# Designing a minibinder against acyl carrier protein

The target is acyl carrier protein from the Burkholderia cepacia complex.

Target sequence: MQPVTDHEPADQTRTALEGQIITALAGILDCDAETLSPIGRFDELGLDSLTSFRFAARLEEQLGTAIDVEWLYDYPTPGDLAAFLCTQC

Starting binder sequence: SIEEDLELQRRFVERIFRGRDRRRIRRGLRRFFDFLYLLAELARREGSSALEIVRRYVEELREYMYRELGEEIMDEFEEDFERILRAL

Predicted complex (target, then binder):
């Protein structure tokens, strides 16, 4: 990801990341992305310790940046994680 | 597959230890052991070949973690290693 030279509106970037997170999550959970809420907790949506590693790896592929599995605990919803990832730009 | 999941684990293990504070490392290790317990369950369904692969990985990881984290932290997780090895 190119470093942010000017901040685009943070909510537009966050919304895009949120969608990418939900897409990755849907792939791991083998469900329709439309059934996943950005405010739903990963563990309530069905992630366990095994699939959390698979999800993090998938997200790394999609975003092209390193993902720490511990972030899934610190930022436990797609919305929370997207907001955090925006700060890492 | 078991091998693919172990490769993922190997990658994230290396990342957890690099340049991180001790509290985050300990928390990451708890997730790591949770992962291994679930993987052992899958390996049991596949058979003794898969269990042997996971056992070998766990033993290699134990040695690697001793080198990277030292005895103090590893003593905290010795019971977890023993529990997982008994399950395999």
């Amino acid at each position: 990801m190119q470093p942010v030279t000017d901040h685009e509106p943070a909510d537009q970037t966050r919304t895009a990341l949120e969608g990418q997170i939900i897409t990755a999550l849907a792939g791991i959970l083998d469900c329709d992305a439309e059934t996943l809420s950005p405010i739903g907790r990963f563990d309530e949506l069905g992630l366990d310790s095994l699939t959390s590693f698979r999800f993090a790896a998938r997200l790394e592929e999609q975003l092209g940046t390193a993902i720490d599995v511990e972030w899934l605990y610190d930022y436990p919803t797609p919305g929370d994680l997207a907001a955090f990832l925006c700060t890492q730009c | 597959s078991i091998e693919e999941d172990l490769e993922l684990q190997r990658r994230f293990v290396e990342r957890i230890f690099r340049g991180r504070d001790r509290r985050r490392i300990r928390r990451g290790l708890r997730r790591f052991f949770d992962f291994l317990y679930l993987l052992a369950e899958l390996a049991r369904r596949e058979g003794s070949s898969a269990l042997e692969i996971v056992r070998r990985y766990v033993e290699e990881l134990r040695e690697y973690m001793y080198r990277e984290l030292g005895e103090e932290i590893m003593d905290e997780f010795e019971e977890d290693f023993e529990r997982i090895l008994r399950a395999l």

All structures and effects described here come from computational prediction and may not reflect real binding.

## Helix 1 beside target R54

The first variant carries D5F, which is predicted to hurt binding severely. In the starting design, binder D5 on helix 1 forms a salt bridge with target R54. Phenylalanine has no charge to pair with the arginine, and the variant cannot be placed reliably on the target.

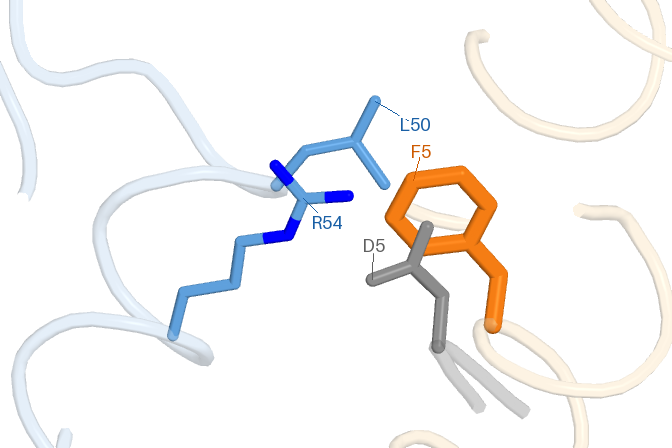
D5F beside target L50 and R54, with the old side chain in gray, the new one in orange and target residues in blue. These views use one predicted model apiece and draw its polar contacts as dashes; a bond that most other predictions lack is treated as absent in the text.

If the starting binder is edited by L8A, it is expected to bind less strongly. Binder L8, about a turn along from D5, packs against target R54 and A57. With alanine the binding arrangement becomes uncertain, possibly because a methyl group is too small to cover that surface.

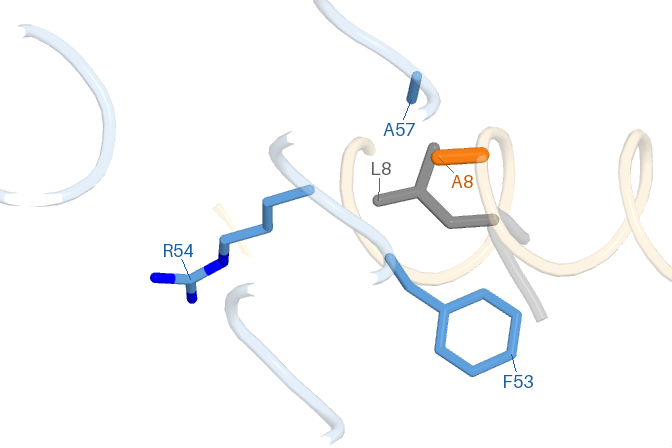
L8A with target F53, R54 and A57.

With D5L, predicted affinity decreases relative to the starting design, though less than with D5F. Leucine also gives up the salt bridge to target R54, and no dependable complex emerges. Hydrophobic bulk appears to be a poor exchange for that charge pair.

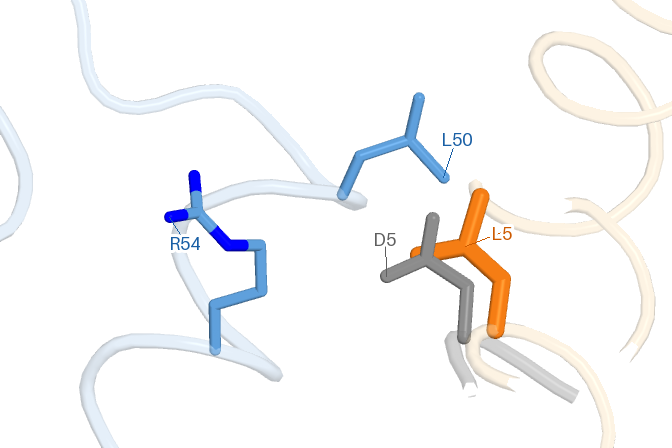
D5L with target L50 and R54.

Next comes L8I, which is predicted to help binding. Isoleucine keeps the leucine's contacts with target R54 and A57 and also reaches target F53, as does binder R31 in this variant. The two side chains are the same size, so the gain probably comes from shape, with branching nearer the backbone suiting the surface beside the ring. This variant becomes the current lead.

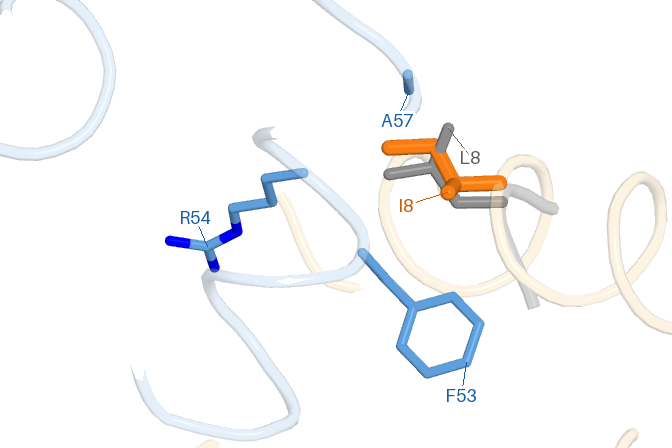
L8I with target F53, R54 and A57.

## Helices 2 and 3

If the current lead is edited by S48E, it is expected to bind less strongly. Binder position 48 lies on helix 3 and has no consistent target contact as serine or glutamate. Elsewhere, binder R24 gains a salt bridge with target D74 and binder F35 gains packing on target S49, so the contacts do not explain the decline.

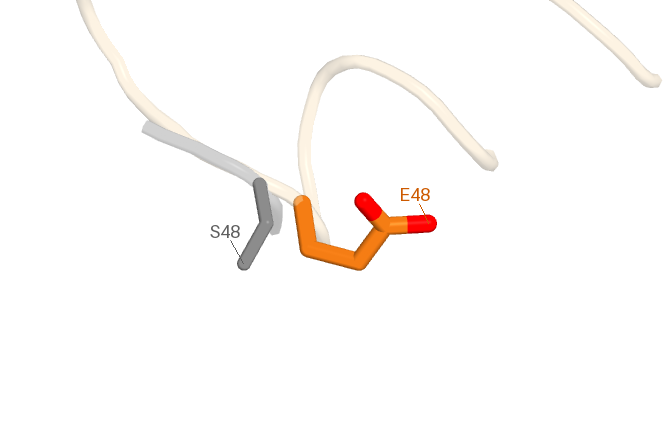
S48E, with no target residue near enough to draw.

For variant L38P, computed affinity falls below that of the current lead. Binder L38 on helix 2 rests against target D48, S49 and L50, whereas proline only grazes L50. Binder R31 and F32 both lose target F53, although binder Q9 picks it up. Proline is shorter and cannot donate a backbone hydrogen bond, so it may disturb the helix as well as thinning the packing.

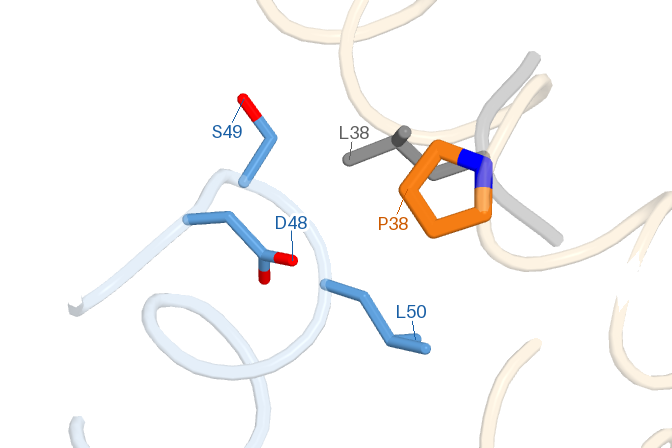
L38P with target D48, S49 and L50.

Turning to V54M on the binder, the prediction is for essentially unchanged binding. Neither valine nor methionine at this helix 3 position makes lasting contact with the target, which fits a neutral exchange of hydrophobic residues. The current lead keeps its valine.

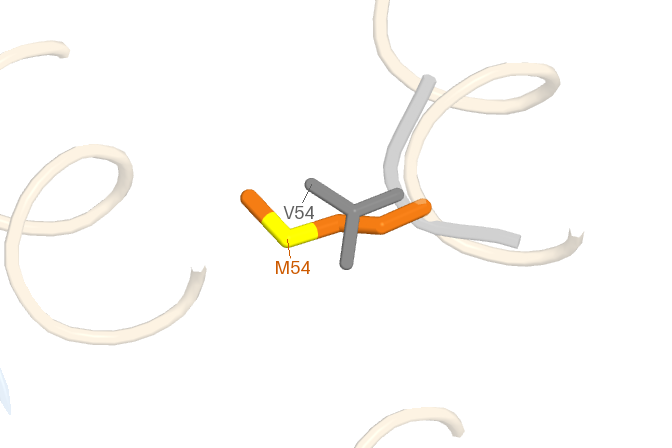
V54M, with no target residue close enough to show.

Edited by D34G, the binder is expected to hold the target less strongly. Binder D34 on helix 2 only brushes target S49, and glycine does the same, but binder R31 loses its packing on target F53. Glycine makes helices more flexible, so the cost may come from loosening the segment that carries R31.

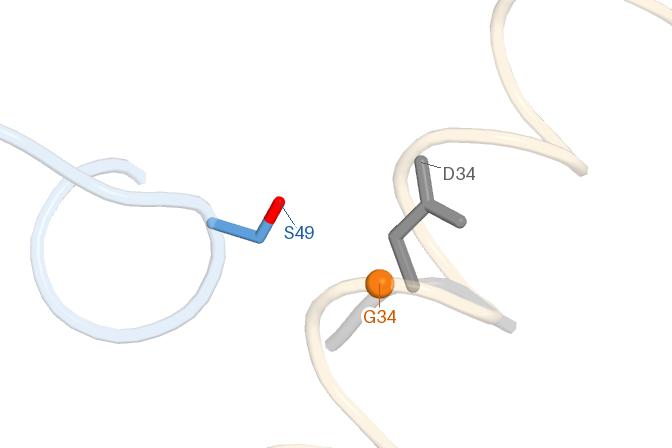
D34G with target S49.

## The surfaces around target F53, L50 and E60

With F12L, predicted affinity drops far below that of the current lead. Binder F12 on helix 1 lies across target F53, A56, A57 and E60, and leucine retains only F53. Binder R31 also loses F53, while binder F35 gains target S49. The small target alanines likely leave room that a broad, flat ring fills better than leucine can.

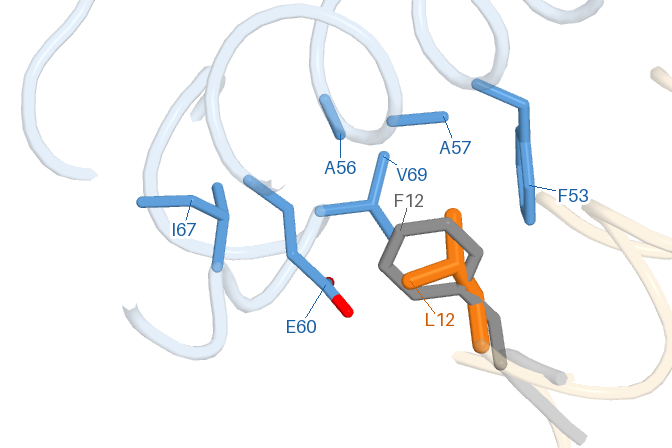
F12L with target F53, A56, A57, E60, I67 and V69.

The next substitution is L42A, and it is predicted to hurt binding badly. Binder L42 on helix 2 makes only glancing contact with target L50 and R54, which alanine loses. Again binder R31 leaves target F53 and binder F35 gains target S49. The penalty is large for such light contact, so L42 may also support the packing of the binder's own helices.

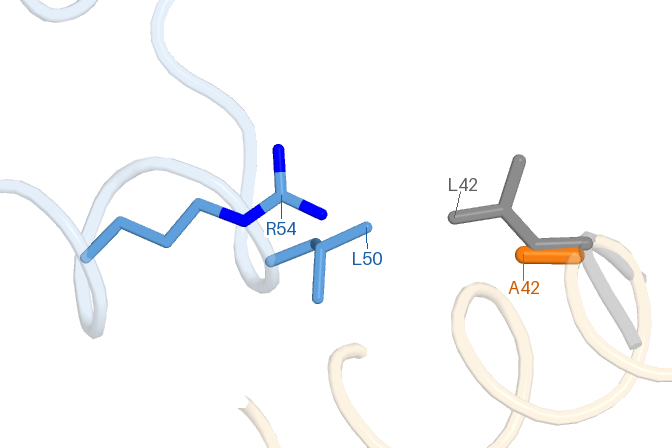
L42A with target L50 and R54.

If the current lead takes F12I, it is expected to bind much less strongly. Isoleucine replaces the ring that covers target F53, A56, A57 and E60, and no trustworthy binding arrangement is found. Together with F12L, this suggests that hydrophobicity alone is insufficient here.

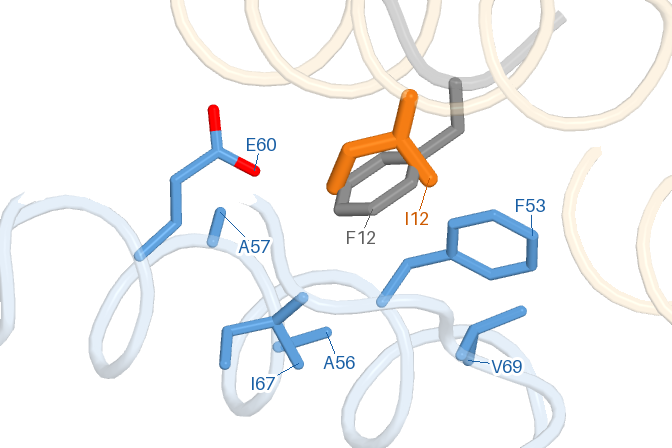
F12I with target F53, A56, A57, E60, I67 and V69.

For variant R15Y, computed affinity decreases sharply. Binder R15 on helix 1 forms a salt bridge with target E60 and a hydrogen bond to the backbone of target I67, in a loop. Tyrosine lacks the positive charge and flexible reach that plausibly let arginine serve both partners, and the variant's placement is uncertain.

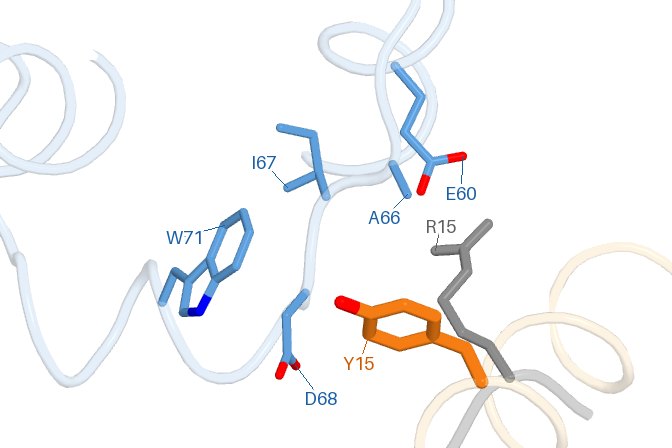
R15Y laid onto the earlier design's pose, with target E60, A66, I67, D68 and W71.

Now consider R31K, which is predicted to hurt binding. Binder R31 on helix 2 packs against target F53, E70 and Y73 and forms a salt bridge with E70. Lysine keeps only the Y73 contact, although the backbone of binder G28 gains a hydrogen bond to target E70. Preserving the charge does not preserve the interactions, perhaps because the slender lysine covers less of this aromatic surface.

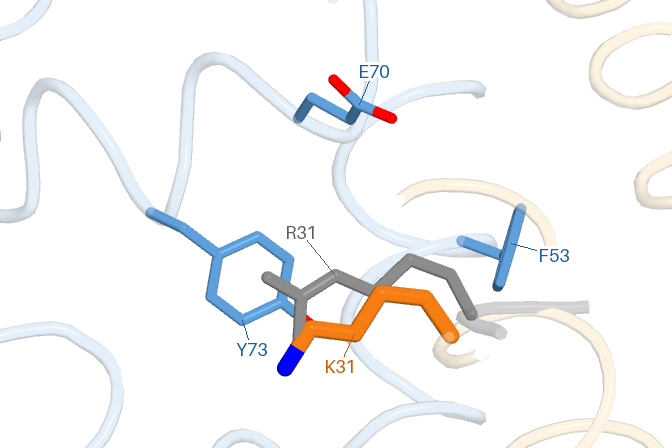
R31K with target F53, E70 and Y73.

With the substitution I8N, the binder is expected to bind far less strongly. Binder I8 packs against target F53, R54 and A57, while the asparagine variant has no reliable placement. A polar amide is probably costly to bury against the ring and methyl group of F53 and A57. The results at position 8 point to a hydrophobic side chain larger than alanine.

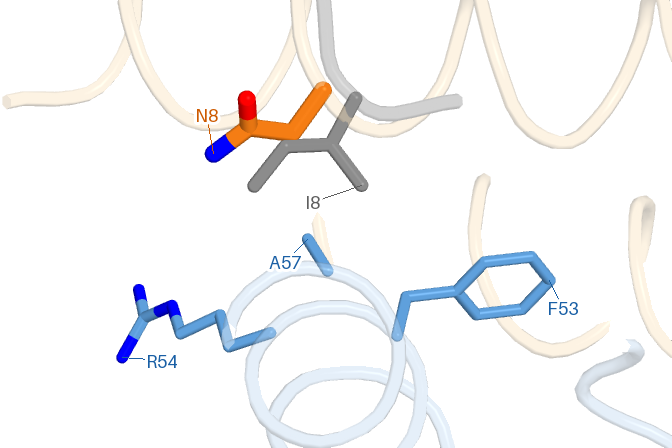
I8N laid onto the earlier design's pose, with target F53, R54 and A57.

## Helix 3 and the contact faces of helices 1 and 2

For variant Y66R on the binder, predicted affinity increases relative to the current lead. Position 66 is on helix 3, and neither residue touches the target consistently, so the contacts offer no explanation. An effect on the binder's fold, or on its overall charge toward this acidic target, is conceivable. The variant, carrying L8I and Y66R, becomes the current lead.

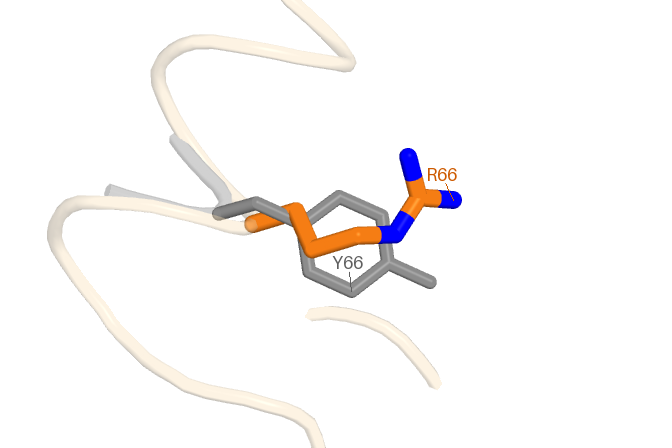
Y66R, with no target residue within drawing range.

Back on helix 1, D5E is predicted to hurt binding severely. Glutamate keeps the negative charge with which binder D5 pairs with target R54, yet the complex can no longer be modelled with confidence. Since phenylalanine and leucine also fare worse, the site seems to need both the charge and the short reach of aspartate.

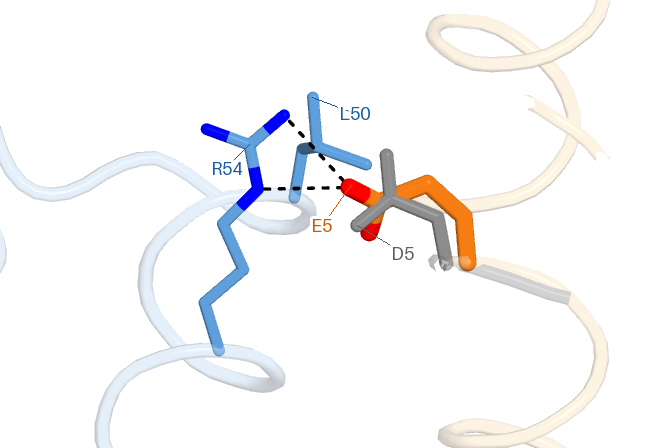
D5E with target L50 and R54.

If the current lead is edited by R31L, it is expected to bind more strongly. Leucine keeps the arginine's packing on target F53, E70 and Y73 while giving up its salt bridge to E70. Binder R27 also loses its bridge to E70, binder R24 gains one, and binder F12 stops packing on target E60. Comparing arginine, lysine and leucine suggests that covering the target's aromatic rings matters more here than carrying a charge. R31L is carried forward in the current lead.

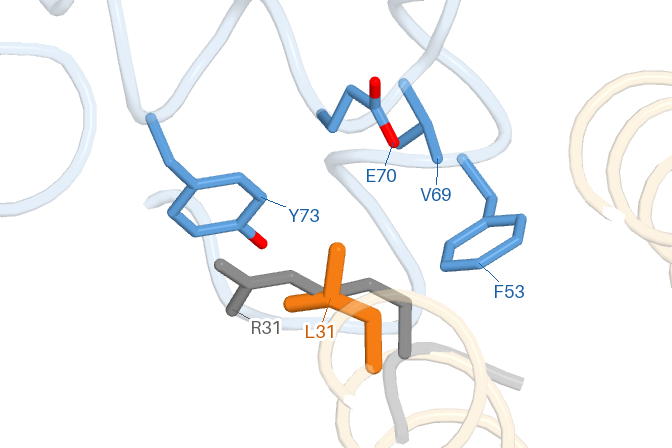
R31L with target F53, V69, E70 and Y73.

For L38P, now made alongside Y66R and R31L, computed affinity again decreases. Proline packs on target L50 but loses the leucine's contacts with target D48 and S49, and binder L31 comes away from target F53. A new salt bridge from binder R15 to target D68 does not appear to compensate. In both backgrounds, proline at 38 costs packing about two turns away on helix 2.

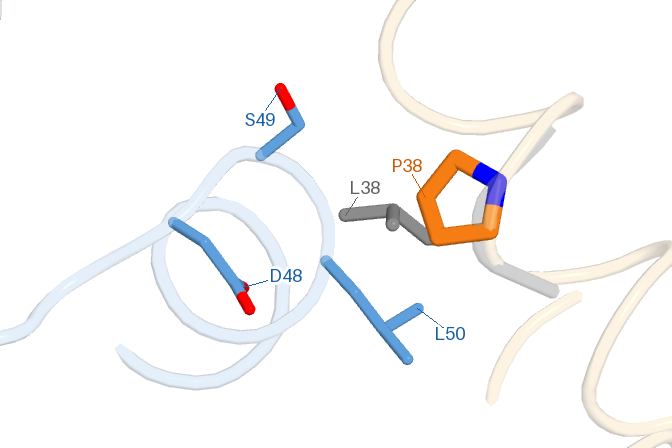
L38P in the updated binder, with target D48, S49 and L50.

Consider F12W, which is predicted to hurt binding greatly. In the current lead, binder F12 packs on target F53, A56 and V69. Tryptophan keeps F53 and V69 but trades A56 for target D68, suggesting that the larger ring system sits differently and shifts toward the acidic loop residue. With the smaller leucine and isoleucine also faring far worse, the site appears closely matched to phenylalanine.

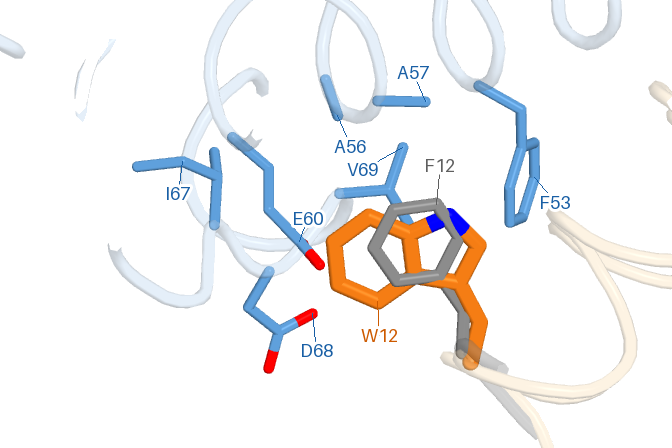
F12W with target F53, A56, A57, E60, I67, D68 and V69.

## What the target wants from a binder

The best design overall combines L8I, R31L and Y66R. It is predicted to bind far better than the starting design, and its interface is modelled with confidence.

Final binder sequence: SIEEDLEIQRRFVERIFRGRDRRRIRRGLRLFFDFLYLLAELARREGSSALEIVRRYVEELREYMRRELGEEIMDEFEEDFERILRAL

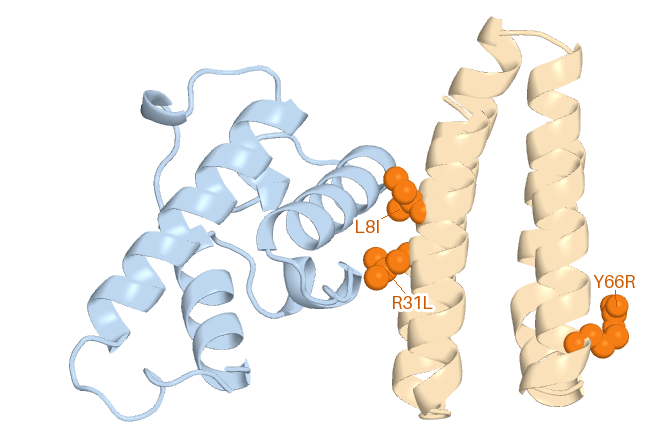
The whole final complex, with the target in pale blue, the binder in pale orange and the side chains that differ from the start as orange spheres.

The predictions favor a largely hydrophobic center around target F53, which is contacted by binder I8, Q9 and F12 on helix 1 and L31, F32 and F35 on helix 2. Among the residues tried, they favor isoleucine at 8, phenylalanine at 12, and leucine at 31, where it also meets target E70 and Y73. Leucine at 38 extends the packing over target D48, S49 and L50, and leucine at 42 is worth keeping despite its light contact.

Around that center, the predictions favor well-placed charges: a short aspartate at binder position 5 for target R54, and arginine at 15 for target E60 and the I67 backbone. Binder R11 also pairs with target E60, R24 with target D68 and E70, and R27 with target D74, though these positions were not varied. Arginine is preferred to tyrosine at binder position 66 for reasons the contacts do not reveal.

The predictions disfavor small or polar residues at 8, aliphatic or oversized ones at 12, and glycine at 34 or proline at 38 within helix 2. They also disfavor alanine at 42 and glutamate at 48. Keeping a charge is no guarantee, as D5E and R31K both lower predicted affinity: length and shape appear to matter as well.